The target is a chitin-binding type-2 domain-containing protein from Gongylonema pulchrum, possibly a single domain of it: MFLGVPNIASQTIDSSIVCQQARVISDDVCKEPNGTFPVPDDCHKFIQCSNGHANMMPCAPGTFYDEKTKLCDHMTNAPPTCK

The starting binder is a nanobody: QVQLQESGGGLEQPGGSLRLSCATSGVTGIINMFGWYRQAPGKQRELVATFLGDTRIKYADFVEGRFTISRDNAKNTVYLQMNGLRPEDTAVYYCHASILDRSRDLIEQYWGQGTQVTVSS

Co-folded model of the target and the binder:
Amino acid sequence: MFLGVPNIASQTIDSSIVCQQARVISDDVCKEPNGTFPVPDDCHKFIQCSNGHANMMPCAPGTFYDEKTKLCDHMTNAPPTCK
Amino acid sequence: QVQLQESGGGLEQPGGSLRLSCATSGVTGIINMFGWYRQAPGKQRELVATFLGDTRIKYADFVEGRFTISRDNAKNTVYLQMNGLRPEDTAVYYCHASILDRSRDLIEQYWGQGTQVTVSS
């Protein structure tokens, strides 16, 4: 349970989110203070920068981060390198 | 604060029908994905049907034409009409919305609390 969530509390109940995939990423990946960016080697997640702070975010199941639109889209549009 | 409220689940017989509804409130961004996922015990959550953008729709293959997604944009509500229900459709159904906040360049994702659909065997 956690982040973003600290104290997720909240949901937690919800809760399901984190704990495991909490990978530490550097804020230096935020080339702009706000925006989304691809995660190298994982097309089912994206980096989301908010006021210069990077967070790793999942796309919903069955979707991938499309770098052209900067949105998650259904796997039928995924490139061959995205499994 | 965005909130998603599902309703419409329940117990049905095989071949029966149910209609799920999910109303959203507090939305100030652009809804980019809006639809339904389901999760049966011991399984991973899986897509059932969703709008992608304003007009594109994607259904999972297991739907096989039995379910229809629709929306009422004035009420920010999405519906799932489920016909031809089968025991393997038994699951908790979750409303999902992905919302783009263009003022902050953020994608925010929200899930409802889920509504149980049970189809007797």

Residues are numbered sequentially along each chain, not by an antibody scheme. Every structure and binding effect here is computed, and nothing has been measured.

The site runs from target Asn34 across strands bearing Phe46, Gln48 and Leu71 to Asp73 and His74, and includes a loop with Ala60 and Pro61. The binder's CDR3 covers the Asn34 and Gln48 side, CDR2 meets Asp73 and His74, CDR1 touches Thr63 and Leu71, and framework Tyr37 and Trp111 rest against Pro61. Each candidate carries substitutions in the binder and is compared with the reference, the best design so far.

What do His96Ser and Arg104Asn do to CDR3? They are predicted to impair binding severely, and the reference stays. His96 lies against target Ala60, while Arg104 only grazes target Asn34. The candidate has no reliable pose, so the loss of the histidine ring is only a possible cause.

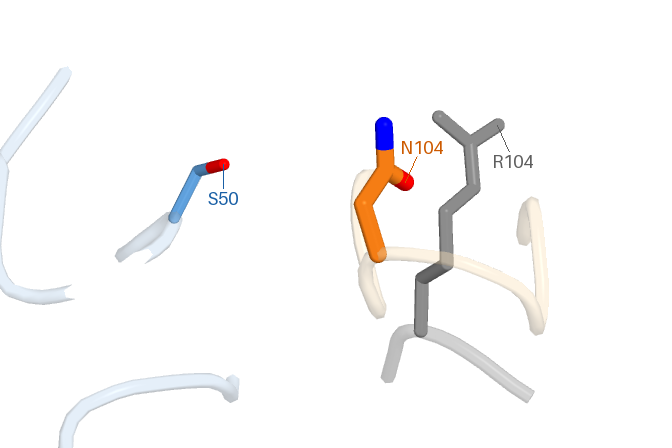
Arg104Asn near target Ser50, with the old side chain gray, the new one orange and target residues blue. Each close-up shows one of several predicted models, with close polar atoms joined by dashes; the text follows the consensus of the predictions, so the two can differ.

How does the binder take Lys58Tyr in CDR2 with Asp105Gln and Leu106His in CDR3? The set is predicted to be tolerated, without displacing the reference. Tyr58 keeps the lysine's contact with target His74 and adds a hydrogen bond, and Gln105 still meets Asn34. His106 stays against target Gln48 and hydrogen-bonds to Asn34, Ser50 and the Cys49 backbone. Such bonds replace bonds to water, which may be why they bring no net gain.

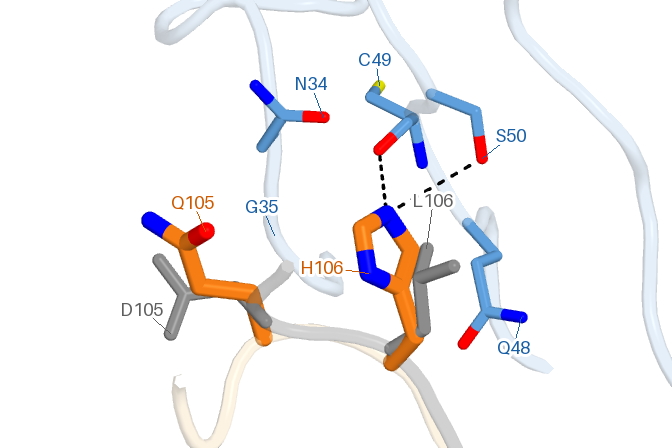
Leu106His and Asp105Gln with target Asn34, Gly35, Gln48, Cys49 and Ser50.

What follows from Asp105Val and Ile107Leu? This candidate is predicted to bind more tightly and becomes the reference. Val105 removes a charge and reaches target Gly35 as well as Asn34. Leu107 gives up target Thr36 but keeps the hydrophobic contact with Phe46 and Leu71 and the backbone hydrogen bond to Gln48. Binder Asn32 gains a bond to the target Cys72 backbone, while binder Gln109 loses one to the Pro58 backbone. Either substitution could be responsible.

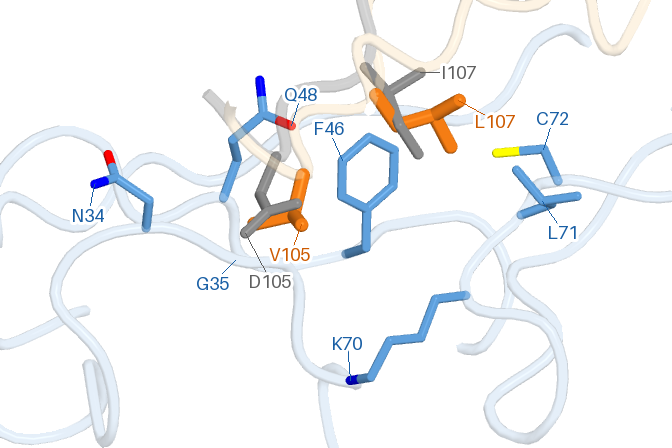
Ile107Leu and Asp105Val with target Asn34, Gly35, Phe46, Gln48 and Leu71.

What about Lys58Tyr, Ser98Gln and Val105Gly? Together they are predicted to improve binding, and all are carried forward. In CDR3, Ser98 has no lasting contact, whereas the longer Gln98 reaches target Cys72 and hydrogen-bonds to its backbone. Tyr58 rests on target His74, now joined by binder Leu52. Gly105 only brushes the target, binder Asn32 loses its Cys72 bond, and Tyr37 leaves Ala60. The glutamine's reach is a plausible source of the gain, though it is not tested alone.

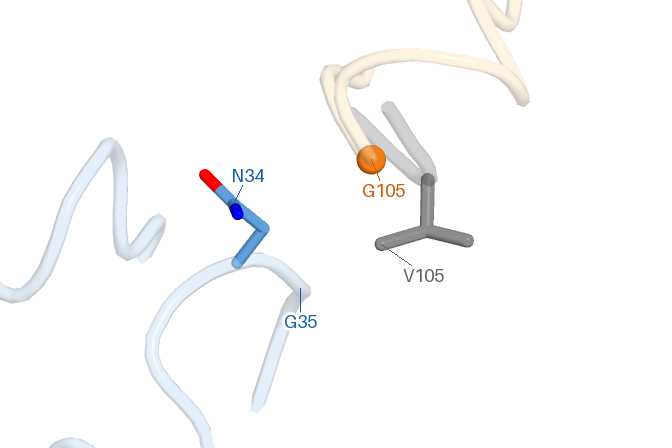
Val105Gly beside target Asn34 and Gly35.

How does CDR2 respond to Arg56Ser and Tyr58Gly? The model makes this candidate less likely to bind, so it is set aside. Arg56 forms a salt bridge with target Asp73, and Tyr58 lies against His74. Neither small replacement keeps a steady contact, which suggests that this edge of the site needs side chains long enough to reach it.

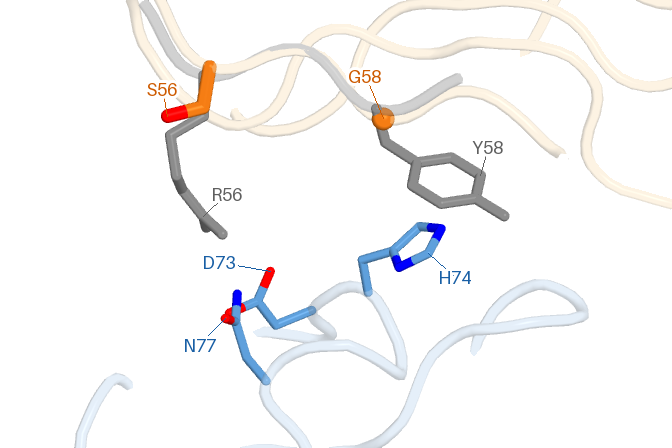
Arg56Ser and Tyr58Gly opposite target Asp73, His74 and Asn77.

What is the effect of Tyr58His, His96Leu and Leu106Val? The candidate is predicted to bind more weakly and is dropped. His58 keeps the contact with target His74 and adds a hydrogen bond, Val106 still meets Gln48, and binder Gln109 gains bonds to the target backbone at Pro58 and Ala60. Leu96, however, scarcely reaches Ala60. A poorer fit there may outweigh the added bonds.

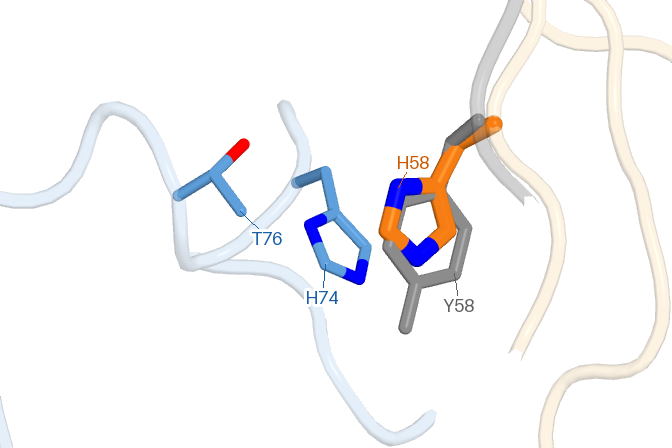
Tyr58His with target His74 and Thr76.

Where do Asn32Leu in CDR1, Gly105Tyr and Leu106Gly lead? They are predicted to be very damaging, and the reference stands. Leu32 keeps the contact with target Leu71, Tyr105 settles against Asn34, and binder Glu108 gains a hydrogen bond to Gln48. But Gly106 has no side chain to cover Gln48, and binder Leu100 comes away from Leu71. Moving bulk from position 106 to 105 may unsettle the loop.

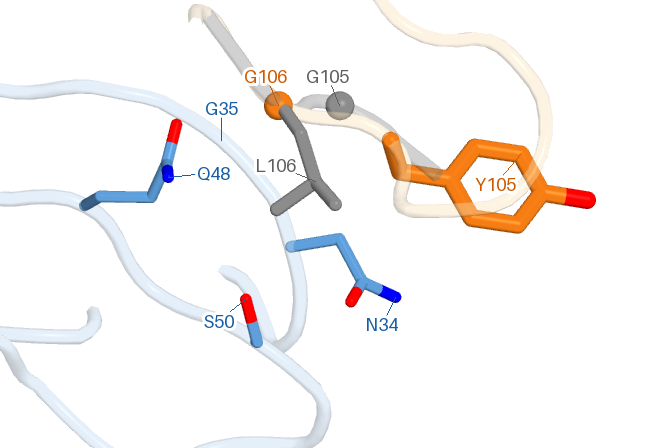
Gly105Tyr and Leu106Gly with target Asn34, Gly35, Gln48 and Ser50.

How do Tyr58Lys, Arg104Thr and Leu106Ile compare with the reference? Predicted binding is about the same, and none is adopted. Lys58 meets target His74 as the tyrosine does, and Ile106 takes over the leucine's contact with Gln48. Thr104 sits closer against Asn34 than the arginine. These replacements appear to do much the same jobs as the originals.

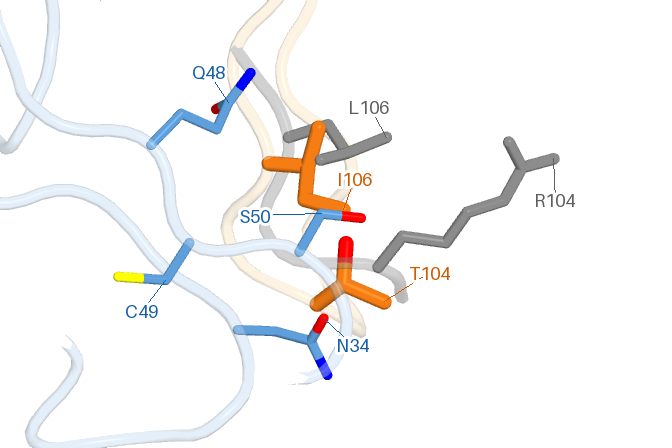
Leu106Ile and Arg104Thr with target Asn34, Gln48, Cys49 and Ser50.

What happens with Gly105Asp and Leu107Glu? By the model, the candidate is far less likely to bind, and it is discarded. Asp105 only skims target Asn34, Gly35 and Thr36. Glu107 keeps the leucine's contacts and even bonds to the target Cys72 backbone, while binder Gln98 stops pressing against Cys72. The likely cost is a carboxylate stripped of water beside the nonpolar Phe46 and Leu71.

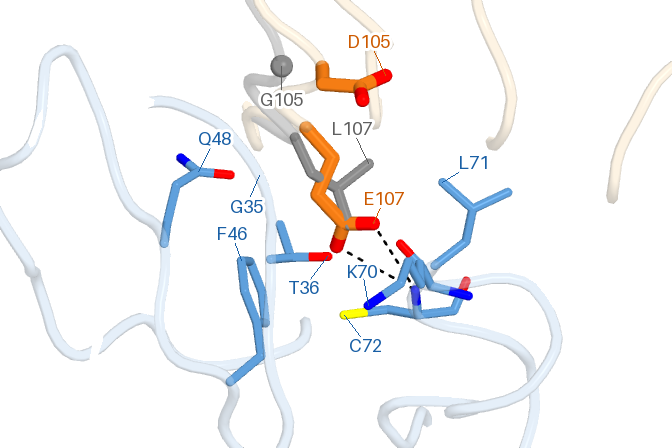
Leu107Glu and Gly105Asp with target Gly35, Thr36, Phe46, Gln48, Leu71 and Cys72.

What do Leu52Phe in CDR2 and Leu107Ile bring? The pair is predicted to be neutral, leaving the reference in place. Phe52 extends the contact from target His74 to Asp73, and Ile107 preserves the hold on Phe46, Leu71 and Gln48. Binder Tyr37, Arg104 and Leu106 also pick up contacts, to no evident benefit. Leucine and isoleucine seem to suit position 107 similarly.

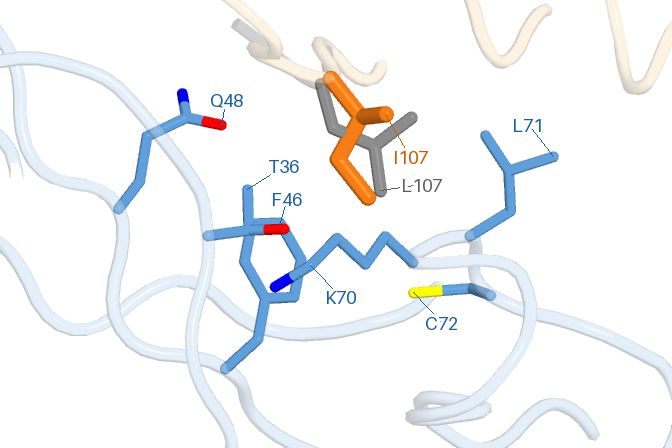
Leu107Ile with target Thr36, Phe46, Gln48 and Leu71.

How does a candidate with Asn32Phe, Arg56Tyr and Tyr58Thr fare? It is predicted to bind much more weakly and is not kept. In the reference, these positions meet target Leu71, Asp73 and His74, respectively. Tyrosine cannot form the arginine's salt bridge, but the model finds no dependable pose, so the cause remains uncertain.

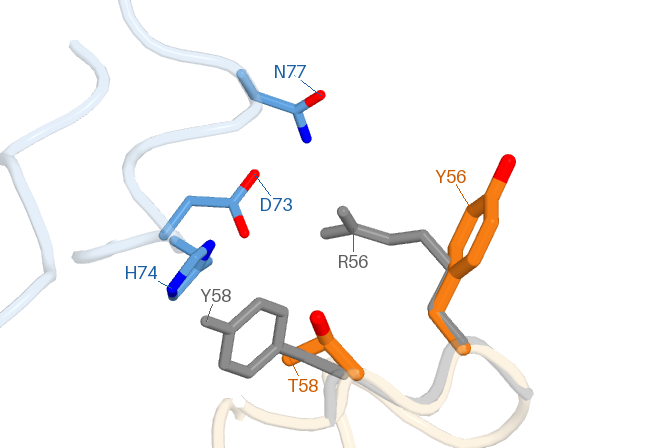
Arg56Tyr and Tyr58Thr, laid onto the reference pose, near target Asp73, His74 and Asn77.

What comes of Asn32Thr, Arg104Tyr and Leu107Met? They are predicted to be tolerated, and the reference is unchanged. Thr32 stays on target Leu71, and Tyr104 lies against Asn34 with a backbone-to-backbone hydrogen bond to Gly35. The flexible Met107 keeps the leucine's contacts and spreads to target Thr36, Tyr65 and Cys72. This patch appears to accept a longer nonpolar side chain, though the wider contact yields no clear gain here.

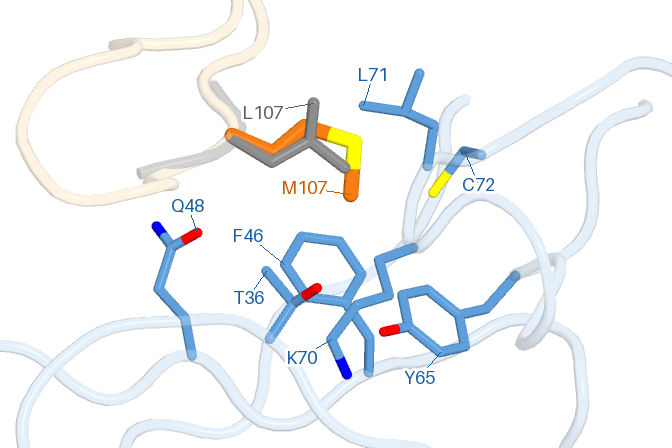
Leu107Met with target Thr36, Phe46, Tyr65, Leu71 and Cys72.

What if CDR3 carries His96Gly, Gly105Asp and Leu106Phe? Predicted binding is greatly impaired, and the candidate is dropped. Glycine removes the ring that meets target Ala60, aspartate adds charge near Gly35, and phenylalanine adds bulk by Gln48. With no trustworthy pose these cannot be separated, although each replacement of His96 has come with a predicted loss.

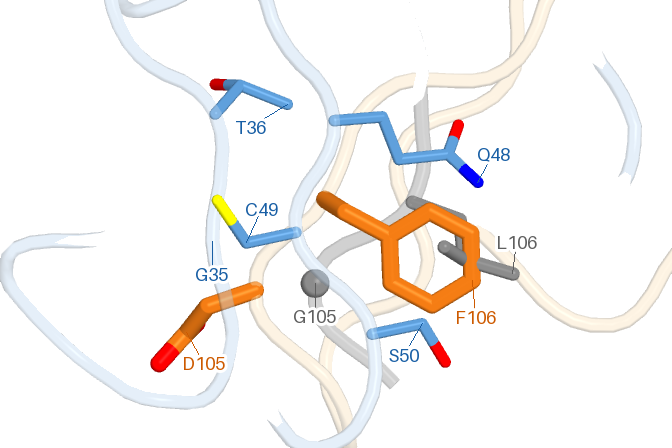
Leu106Phe and Gly105Asp with target Gly35, Thr36, Gln48, Cys49 and Ser50.

What is the result of Arg104Thr with Glu108Asp? The pair is predicted to be advantageous and gives the new reference. Thr104 rests against target Asn34, which the arginine only grazes. Glu108 has no steady partner, but the shorter Asp108 hydrogen-bonds to target Gln48. Binder Tyr37 regains Ala60, and Leu106 regains Ser50. Since Thr104 also appears in a neutral candidate, Asp108 may matter more, though neither is isolated.

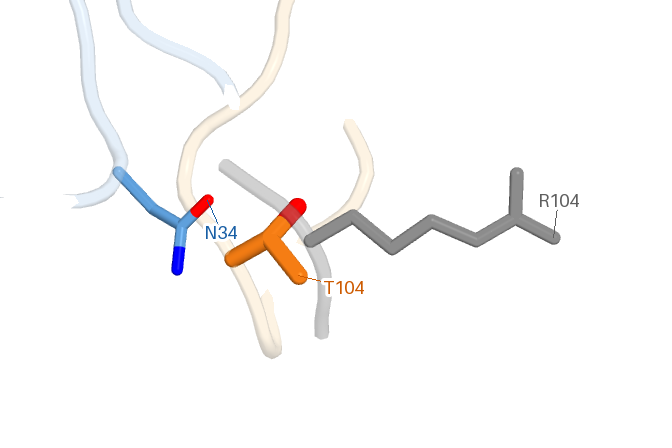
Arg104Thr beside target Asn34.

How do Asn32Met and Leu106Gln affect this design? They leave predicted binding essentially unchanged and are not adopted. Met32 keeps the contact with target Leu71. Gln106 still lies against Gln48 and hydrogen-bonds to Ser50 and the Cys49 backbone, while binder Tyr37 loses Ala60. As with histidine, a polar residue at 106 seems acceptable because it finds partners.

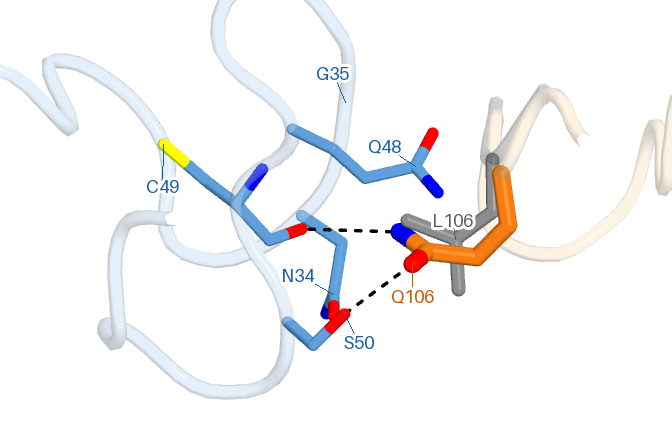
Leu106Gln with target Asn34, Gly35, Gln48, Cys49 and Ser50.

What do Leu107Asp and Asp108Phe do? They are predicted to be strongly damaging, so the reference holds. Asp107 keeps the backbone bond to target Gln48 but, like glutamate, puts a charge against Phe46 and Leu71. Phe108 loses the aspartate's hydrogen bond and hardly reaches Gln48, and binder Leu106 shifts from target Ser50 to Gly35. Both substitutions probably mismatch their surroundings.

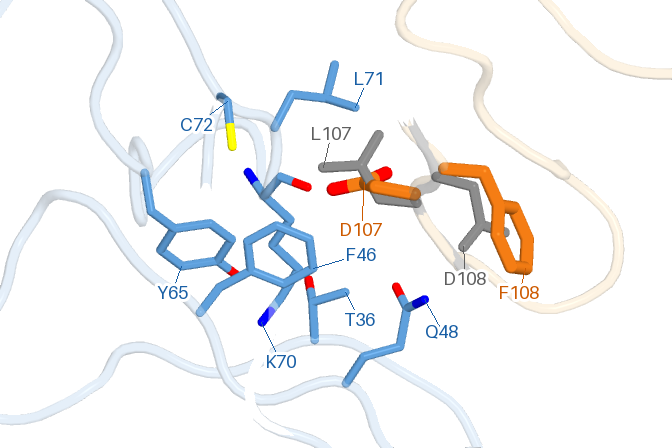
Leu107Asp and Asp108Phe with target Phe46, Gln48, Tyr65 and Leu71.

How does the model judge Arg56Thr, Gly105Glu and Leu107Val? It finds the candidate much less likely to bind, and the reference remains. Threonine gives up the salt bridge to target Asp73, glutamate brings charge near Gly35, and valine offers less surface to Phe46 and Leu71. No reliable pose emerges to show which matters most.

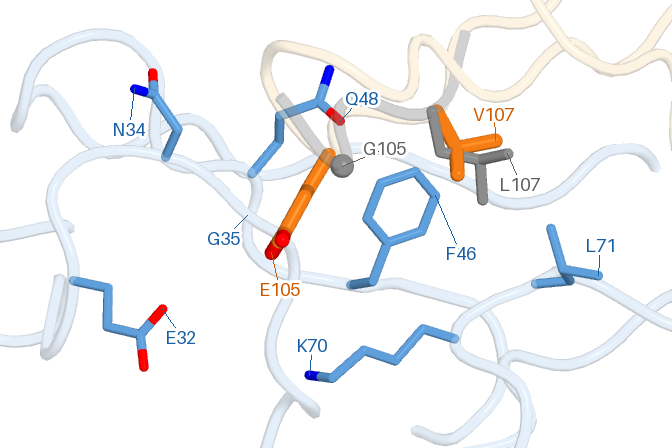
Leu107Val and Gly105Glu, laid onto the reference pose, near target Glu32, Asn34, Gly35, Phe46 and Leu71.

The best design overall carries Lys58Tyr, Ser98Gln, Arg104Thr, Asp105Gly, Ile107Leu and Glu108Asp. It is predicted to bind far more tightly than the start, with a confidently modelled interface: QVQLQESGGGLEQPGGSLRLSCATSGVTGIINMFGWYRQAPGKQRELVATFLGDTRIYYADFVEGRFTISRDNAKNTVYLQMNGLRPEDTAVYYCHAQILDRSTGLLDQYWGQGTQVTVSS

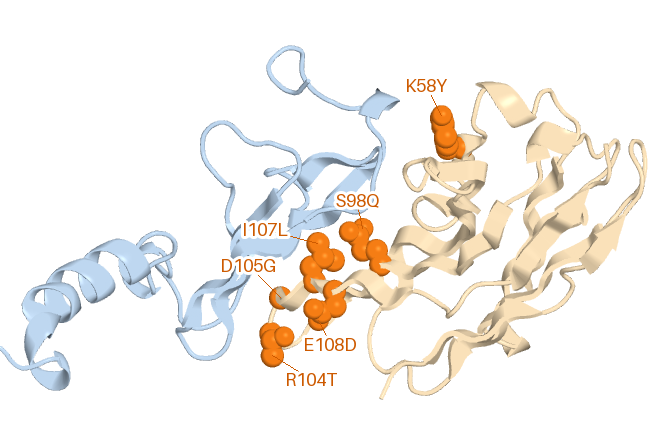
The final complex, with the target pale blue, the binder pale orange and side chains that differ from the start as orange spheres.

Because the substitutions come in groups, what this target wants is an inference. The predictions favor leucine, isoleucine or methionine at binder position 107, against target Phe46 and Leu71, with its backbone bonded to Gln48. They favor keeping Arg56 opposite target Asp73, His96 against Ala60, and tyrosine or lysine at 58 against His74. Binder Gln98 and Asp108 supply hydrogen bonds to the target's Cys72 backbone and Gln48, while the untested Tyr37 and Trp111 cover Ala60 and Pro61.

The predictions also favor a small, uncharged residue at binder position 105 and a medium-sized one at 106, either aliphatic or able to hydrogen-bond. Positions 32 and 104 allow some variety. They argue against acidic residues at 105 or 107, against replacing Arg56 or His96, and against counting on added hydrogen bonds to make up for a poor fit elsewhere.